Tuning a minibinder against bacterial arsenate reductase

The target is a bacterial arsenate reductase, an enzyme that converts arsenate to arsenite. Its binding site here is made mostly of loops, which mix tyrosines and other hydrophobic side chains with a few polar and charged ones.

Target sequence: MRKSVLFVCYGNACRSIMAEALDRHHWGEKLEAASAGVSALGYIPEETIKVLDEVGVSTDGLYSKGLSELDIDGFHLILDLVLYPLEGMISPSFEGKVIPWHVRDPYMEGLDSFRQTRNDIEWLVTEKLSEWLDGE

Starting binder, a helical design of 90 residues: QSEEMRRLELKYLFGQRMFDGFVVWRLADEEEREELEEELEDFLRELRRRFDVSEEELDELFDEFVEELSKFDEKIRDKIREFREFLRRQ

In silico complex, binder last:
Amino acid sequence: MRKSVLFVCYGNACRSIMAEALDRHHWGEKLEAASAGVSALGYIPEETIKVLDEVGVSTDGLYSKGLSELDIDGFHLILDLVLYPLEGMISPSFEGKVIPWHVRDPYMEGLDSFRQTRNDIEWLVTEKLSEWLDGE
Amino acid sequence: QSEEMRRLELKYLFGQRMFDGFVVWRLADEEEREELEEELEDFLRELRRRFDVSEEELDELFDEFVEELSKFDEKIRDKIREFREFLRRQ
């Protein structure tokens, strides 16, 4: 079965949308990616789309959604971008990993902040993510 | 744009900052909590000015924040309410 990762932030509009888009771009069908938020914003800000476009990454088919819309126990890896203790939402039978990796929210901090967040997340997705998947 | 969009943005900005503050507050000592309080008060003052938020609407935002997180993770309900009271002392 193909491995899967869930990226969690607060609003599912900036950080976790970027992570899902970048994961899909770099990993394609090799790794299933999803994203969700604690309290979904309900749309993807233009800045999120713009900074991903700058590096050739599409957000087609992605949208802002809440954690309640997903079965989070079904993921192999959960990336907690907001350092919230998600363990309370996971069943005792969960066999995956929850990895805290704080990423600063760029919302309303200007386009350069969105670019920095994109770069940090791209590094995470391309250079660190496999370390947590290999222990399977 | 619309009042619906204003309220969505307001809820997001408020919720995100309070959530970040709550995460920090849980781990903070007394000195760190005093610094956090000042930062959150400055944020709330600017939020109220930018979005023309009344005291009543601010109370509604806090109530929604507490309720949403409590449904999400009921184990932290008392801690969230404690955090809310921490902020109201100002």

Binder helix 1 supplies most of the starting interface. Its Met5 and Glu9 meet target Tyr43, its Tyr12 and Gln16 hydrogen-bond to target Asp105 and Arg15 respectively, and its Phe19 lies among target Tyr10, Val38, Val82 and Tyr84. From helix 3, Glu68 hydrogen-bonds to target Ser39, while Phe72 covers target Val38, Leu67 and Met89.

All structures and outcomes here come from computation, not experiment. Each variant makes one or more swaps in the template, meaning the best binder design so far.

1. Val23Tyr improves predicted target engagement relative to the template. The valine, on helix 1, only grazes target Leu83, whereas tyrosine lies against Leu83, Tyr84 and Pro85. Binder Asp20 and Phe22 also settle onto that loop. The larger ring probably reaches a hydrophobic surface that valine is too short to cover. This variant becomes the template.

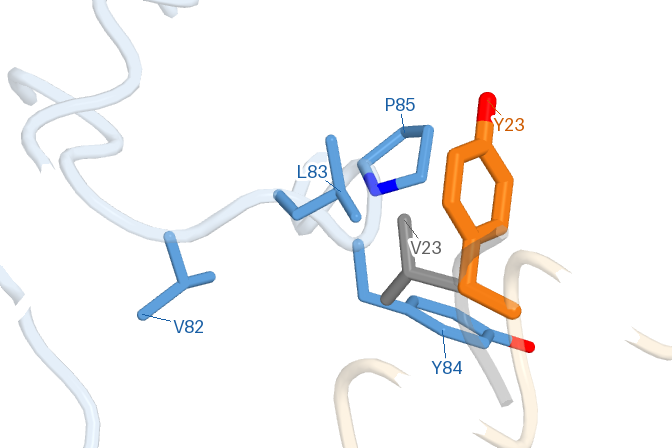
Val23Tyr beside target Val82, Leu83, Tyr84 and Pro85, with the old side chain in gray, the new one in orange and target residues in blue. Here and below, any dashes link polar atoms that lie close in one sampled model; only those that persist from model to model count as bonds in the text.

2. Relative to the template, Phe19Arg + Phe51Gly + Ile76Tyr makes a far poorer predicted binder. In the template, Phe19 sits in a hydrophobic patch around target Tyr10, Phe51 on helix 2 rests on target Met108, and Ile76 on helix 4 brushes target Tyr84. The variant cannot be placed reliably on the target, so its contacts are unknown. Burying a charge and putting glycine in a helix are both plausible costs.

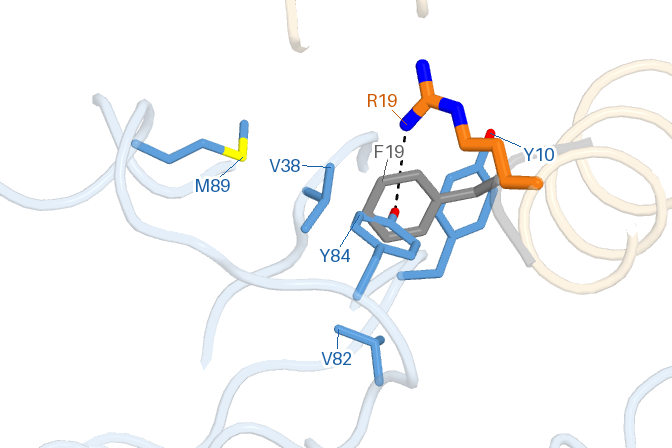
Phe19Arg with target Tyr10, Val38, Val82, Tyr84 and Met89.

3. Against the template, the Leu8Val + Asp20Tyr + Phe65Ile variant loses on predicted affinity. On helix 1, position 8 shifts from target Tyr43 to Leu41, and Tyr20 reaches target Tyr84 as well as Leu83. Position 65 on helix 3 still only skims target Tyr10. Binder Gln16 gains a hydrogen bond, but Glu9, Phe19 and Phe22 give up contacts. The new ring may compete with Phe22 for target Tyr84, though no swap is isolated.

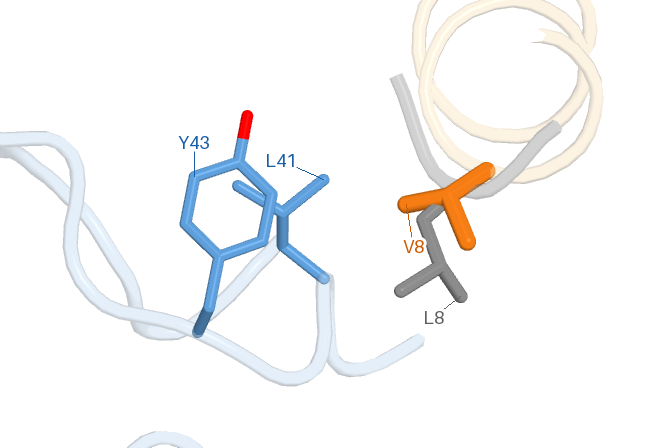
Leu8Val with target Leu41 and Tyr43.

4. Glu46Arg + Val66Glu + Lys79Glu sharply reduces modelled engagement. These positions, on helices 2, 3 and 4, make no lasting contact with the target before or after, so direct contacts do not explain the result. Yet binder Asp20, Phe22 and Tyr23 all lose packing along the target's Leu83 to Pro85 loop. The altered charges may disturb how the helices sit together.

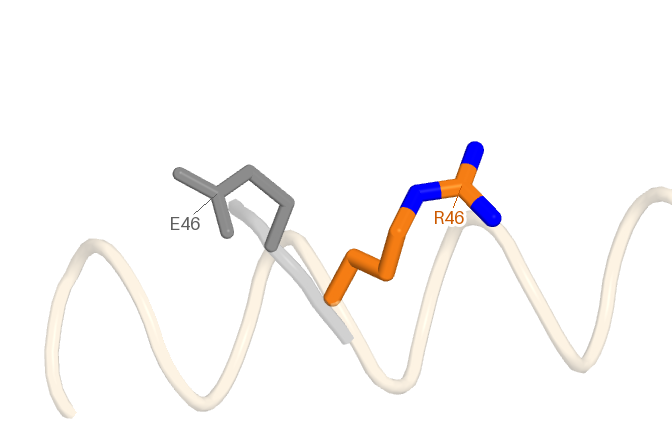
Glu46Arg, with no target residue near enough to draw.

5. Met5Trp is predicted to make a poorer binder than the template. Near the start of helix 1, either side chain leans on target Tyr43, but with tryptophan the hydrogen bond from binder Glu9 to that tyrosine disappears. The rigid indole finds no new partner and may fit less easily than flexible methionine.

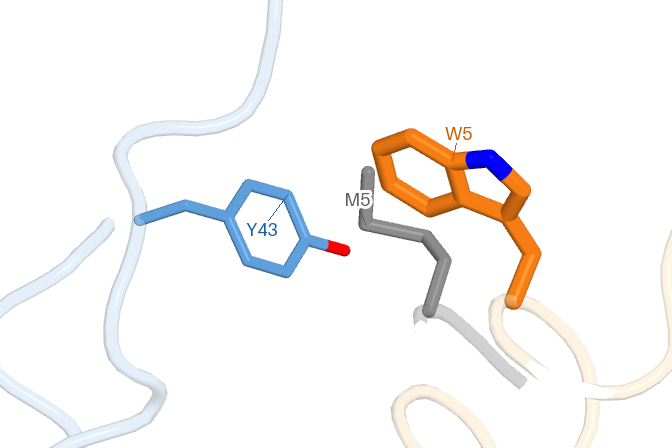
Met5Trp next to target Tyr43.

6. The Gln16Ser variant roughly ties on predicted affinity, and the template stays. Both residues touch target Tyr10 from the middle of helix 1. Glutamine hydrogen-bonds to target Arg15, while serine bonds to target Asp105 instead. One neutral polar contact seems able to stand in for the other.

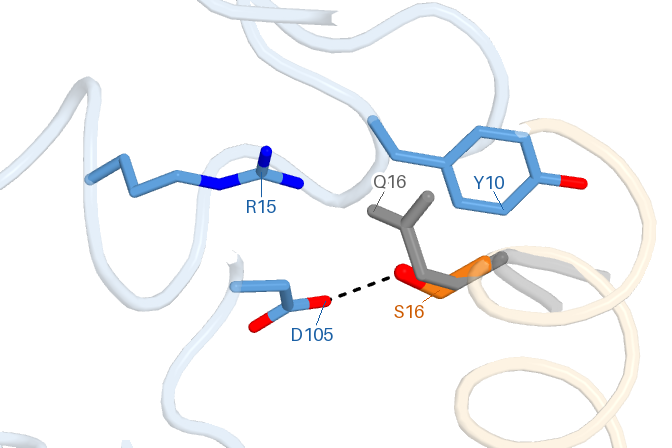
Gln16Ser with target Tyr10, Arg15 and Asp105.

7. Phe19Ile lowers computed engagement relative to the template. Isoleucine keeps target Tyr10 and Tyr84 but no longer reaches Val82 or Met89. Binder Phe22 and Tyr23 also lose packing, and Glu9 loses its hydrogen bond. A broad, flat ring appears to fill this patch more completely than a smaller, branched side chain.

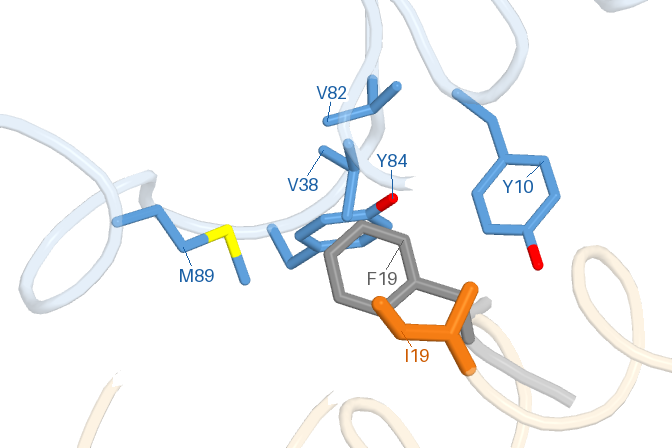
Phe19Ile among target Tyr10, Val38, Val82, Tyr84 and Met89.

8. Relative to the template, Asp20Ser gives a weaker modelled binder. Aspartate lies against target Leu83, while serine contacts target Tyr84. Binder Gln16 gains a hydrogen bond to target Asp105, but binder Phe19, Leu13 and Glu9 part from target Tyr84, Tyr107 and Tyr43 respectively. Such scattered losses suggest a shift along helix 1.

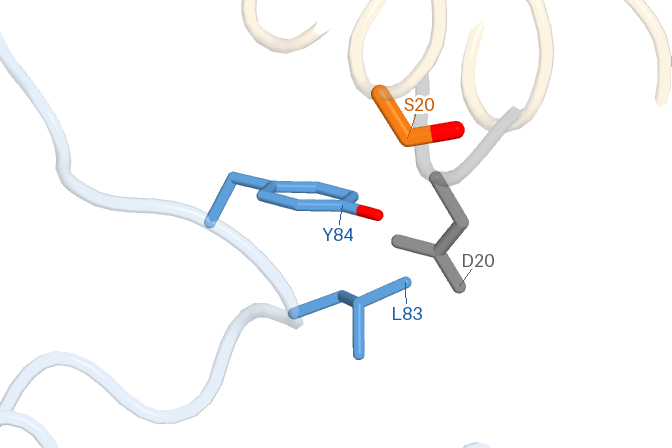
Asp20Ser beside target Leu83 and Tyr84.

9. Against the template, Arg26Ala loses on expected affinity. Arginine, late in helix 1, hydrogen-bonds to target Tyr84, and alanine has neither the reach nor the polar group to do so. Binder Phe19 and Phe22 also leave that tyrosine. New packing by binder Val24 on target Tyr84, and by Ile76 on target Met89, apparently fails to compensate.

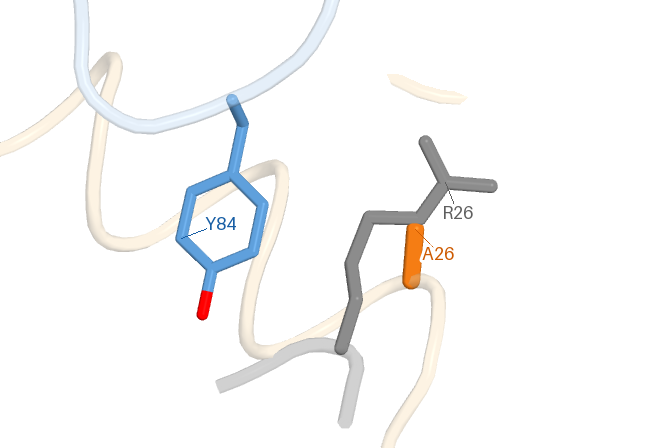
Arg26Ala with target Tyr84.

10. Phe22Tyr reduces predicted engagement. The phenylalanine on helix 1 rests against target Tyr84, while its replacement holds no consistent contact. Since the only addition is a hydroxyl, the position may lack the room or the hydrogen-bonding partner for a polar tip.

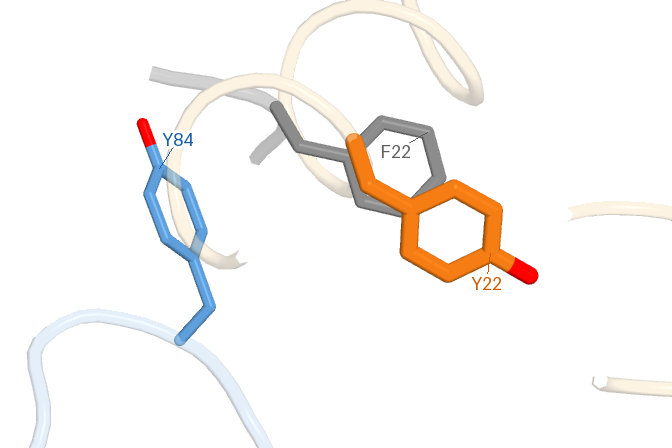
Phe22Tyr with target Tyr84.

11. Arg26Leu makes a poorer predicted binder than the template. The hydrogen bond to target Tyr84 goes, and leucine establishes nothing in its place. With the other contacts unchanged, this supports the reading from alanine that reaching the target from position 26 is useful.

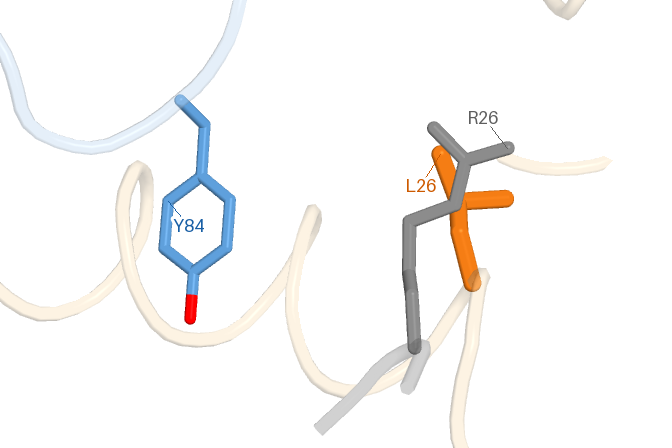
Arg26Leu with target Tyr84.

12. The Leu13Asp + Phe65Tyr + Phe72Arg variant loses heavily on predicted affinity. In the template, Leu13 covers target Tyr107 and Met108, Phe65 grazes target Tyr10, and Phe72 lies on target Val38, Leu67 and Met89. No trustworthy bound arrangement emerges for the variant. Placing charges against these hydrophobic surfaces is a likely cause, but the swaps cannot be judged separately.

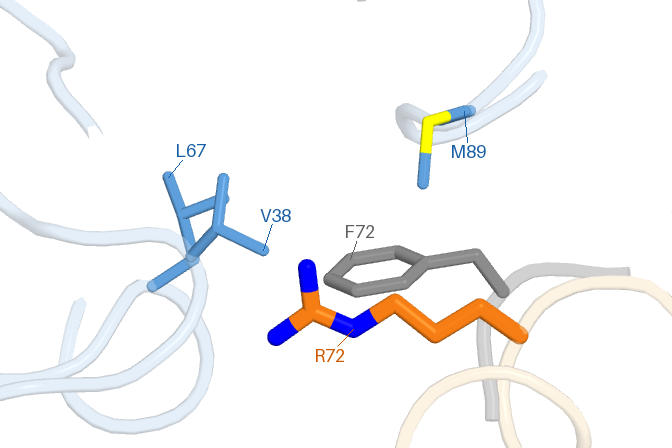
Phe72Arg, with the variant laid onto the template's pose, beside target Val38, Leu67 and Met89.

13. Tyr12Arg greatly reduces computed engagement. The tyrosine on helix 1 nestles among target Tyr10, Gly11, Leu41 and Tyr107 and hydrogen-bonds to Asp105. Arginine keeps much of that packing and forms a salt bridge with Asp105, but it loses Gly11 and brings its positive charge close to target Arg15. Repulsion, perhaps with the loss of the ring, seems to outweigh the salt bridge.

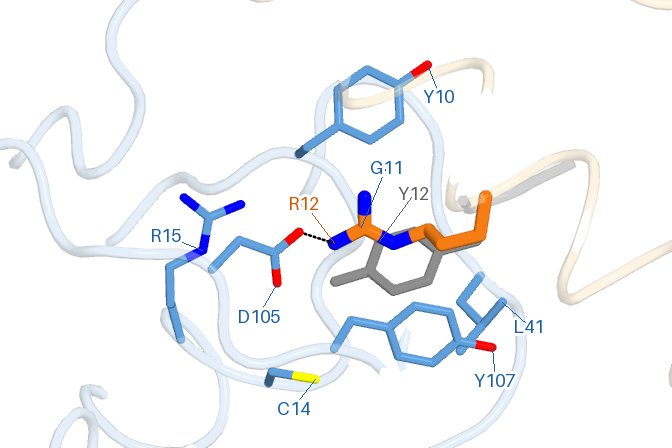
Tyr12Arg with target Tyr10, Gly11, Arg15, Leu41, Asp105 and Tyr107.

14. Relative to the template, Glu9Ala + Lys11Arg + Tyr12His makes a far better predicted binder. All the swaps lie on helix 1. Ala9 trades the hydrogen bond with target Tyr43 for packing against target Tyr107. Arg11 brushes target Ala40 as well as Ser39. His12 gives up target Tyr10 and Gly11 but keeps Leu41, Tyr107 and the hydrogen bond to Asp105. Elsewhere, binder Glu68 gains packing on target Ser39, Leu13 leaves target Met108, and the backbone of binder Gly15 loses its bond to target Tyr10. A compact, mostly neutral histidine may satisfy Asp105 without repelling target Arg15, though the contacts do not fully explain the gain and no single swap can claim it. All three enter the template.

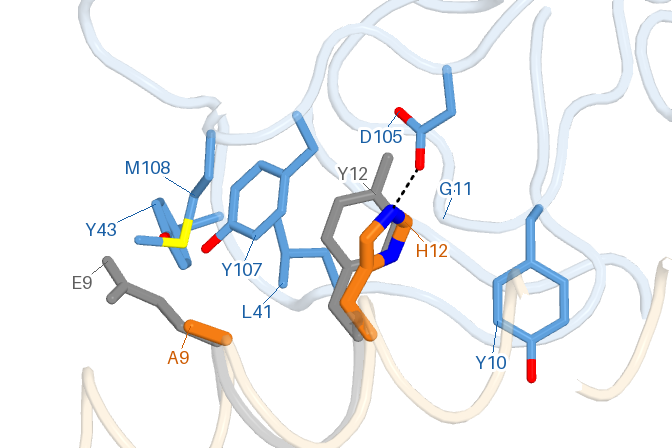
Tyr12His and Glu9Ala with target Tyr10, Leu41, Tyr43, Asp105 and Tyr107.

15. Against the new template, Gln16Glu + Ala28Gly + Arg45Glu loses on modelled affinity. Glu16 turns the hydrogen bond with target Arg15 into a salt bridge, but sits near the like charge of target Asp105. Positions 28, in a loop, and 45, on helix 2, stay off the interface. Binder Arg26 switches from target Tyr84 to Glu87, and binder Phe22 and Tyr23 lose packing. Repulsion at position 16 and a looser hold on the target's Tyr84 loop could both contribute.

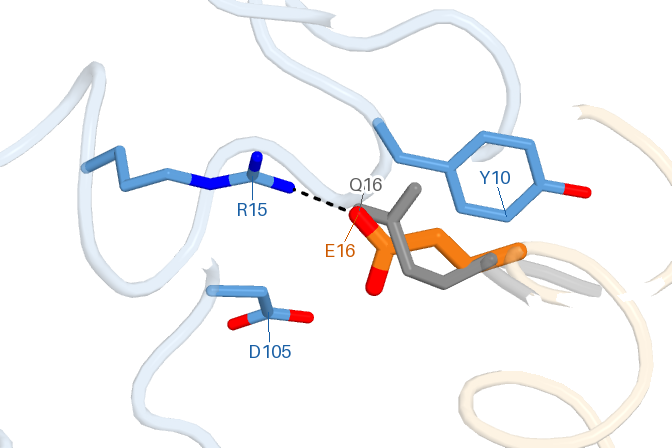
Gln16Glu with target Tyr10, Arg15 and Asp105.

16. Val24Leu leaves predicted engagement comparable to the template's and is not carried forward. The longer side chain on helix 1 turns a glancing touch on target Leu83 into firmer packing. Binder Asp20 and Tyr23 already cover that leucine, which may leave little to gain.

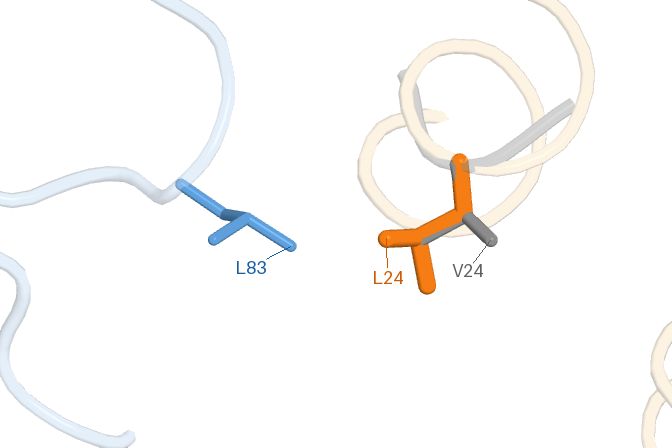
Val24Leu beside target Leu83.

17. Gln16Lys + Phe19Trp + Asp20Val is expected to make a much poorer binder than the template. Lys16 gains a salt bridge to target Asp105 and a backbone hydrogen bond with target Tyr10, but drops the bond to target Arg15. Trp19 meets the same partners as phenylalanine, and Val20 moves from target Leu83 to Tyr84. Despite small gains elsewhere, binder Phe22, Tyr23 and Arg26 all lose contacts on that loop. Crowding by tryptophan, the new charge near Arg15 and the loss of Asp20 are all possible causes.

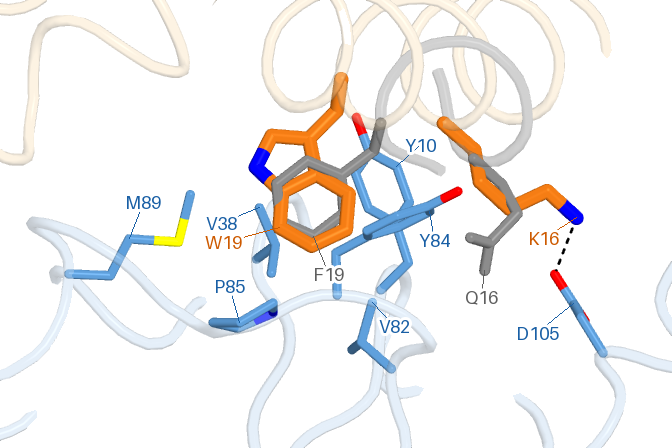
Phe19Trp and Gln16Lys with target Tyr10, Val38, Val82, Tyr84, Met89 and Asp105.

18. The Phe19Ile + Arg26Met + Phe72Tyr variant about ties on predicted affinity, so the template stands. Ile19 loses target Val38, Val82 and Met89. Met26 replaces the hydrogen bond to target Tyr84 with packing, and Tyr72 keeps its hydrophobic partners while hydrogen-bonding to the backbone of target Val38. Because Phe19Ile alone does worse in the earlier template, one or both companion swaps may offset it here.

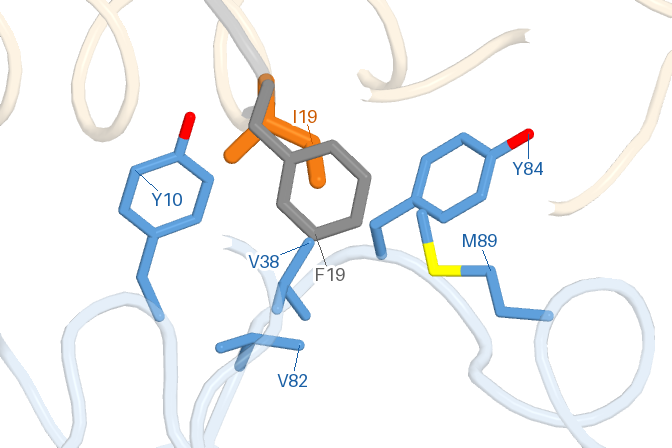
Phe19Ile with target Tyr10, Val38, Val82, Tyr84 and Met89.

The best design overall is variant 14, which carries Glu9Ala + Lys11Arg + Tyr12His + Val23Tyr. It is predicted to bind far better than the starting design, and its interface is modelled with confidence.

Final sequence: QSEEMRRLALRHLFGQRMFDGFYVWRLADEEEREELEEELEDFLRELRRRFDVSEEELDELFDEFVEELSKFDEKIRDKIREFREFLRRQ

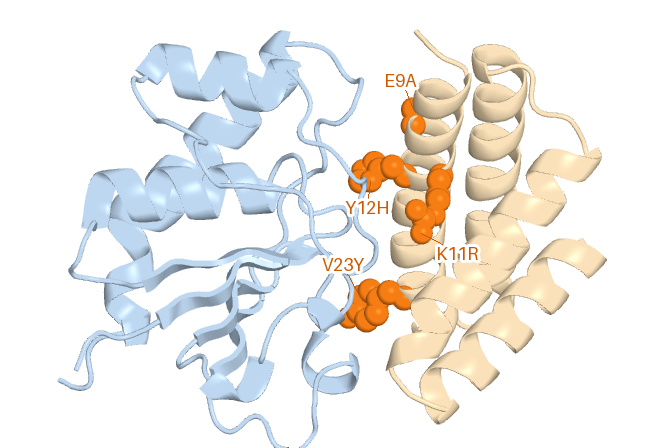
The final complex, with the target in pale blue, the binder in pale orange and the side chains that differ from the start as orange spheres.

For this target, the predictions favor a helix that lays aromatic rings across the hydrophobic loops. Binder Phe19 fills the patch between target Tyr10 and Met89, while Phe22 and Tyr23 hold the target's Leu83 to Pro85 loop, with Tyr23 the one gain traced to a single swap. Position 20 does best as aspartate among the residues tried, and position 26 seems to need a side chain long enough to reach target Tyr84. From helix 3, a ring at position 72 covers target Val38, Leu67 and Met89.

Near target Arg15 and Asp105, the predictions favor neutral hydrogen-bonding side chains: histidine or tyrosine at binder position 12, and glutamine or serine at 16. The best combination puts His12 with Ala9 and Arg11, and keeps Leu13 against target Tyr107.

The models disfavor charges at binder positions 12 and 16, where attracting one member of the target's charged pair risks repelling the other. Variants with charges at hydrophobic positions 13, 19 and 72 also fare badly, although each carries other swaps. Tryptophan at 5 and tyrosine at 22 are best avoided, and even charge changes away from the interface can carry a large predicted cost.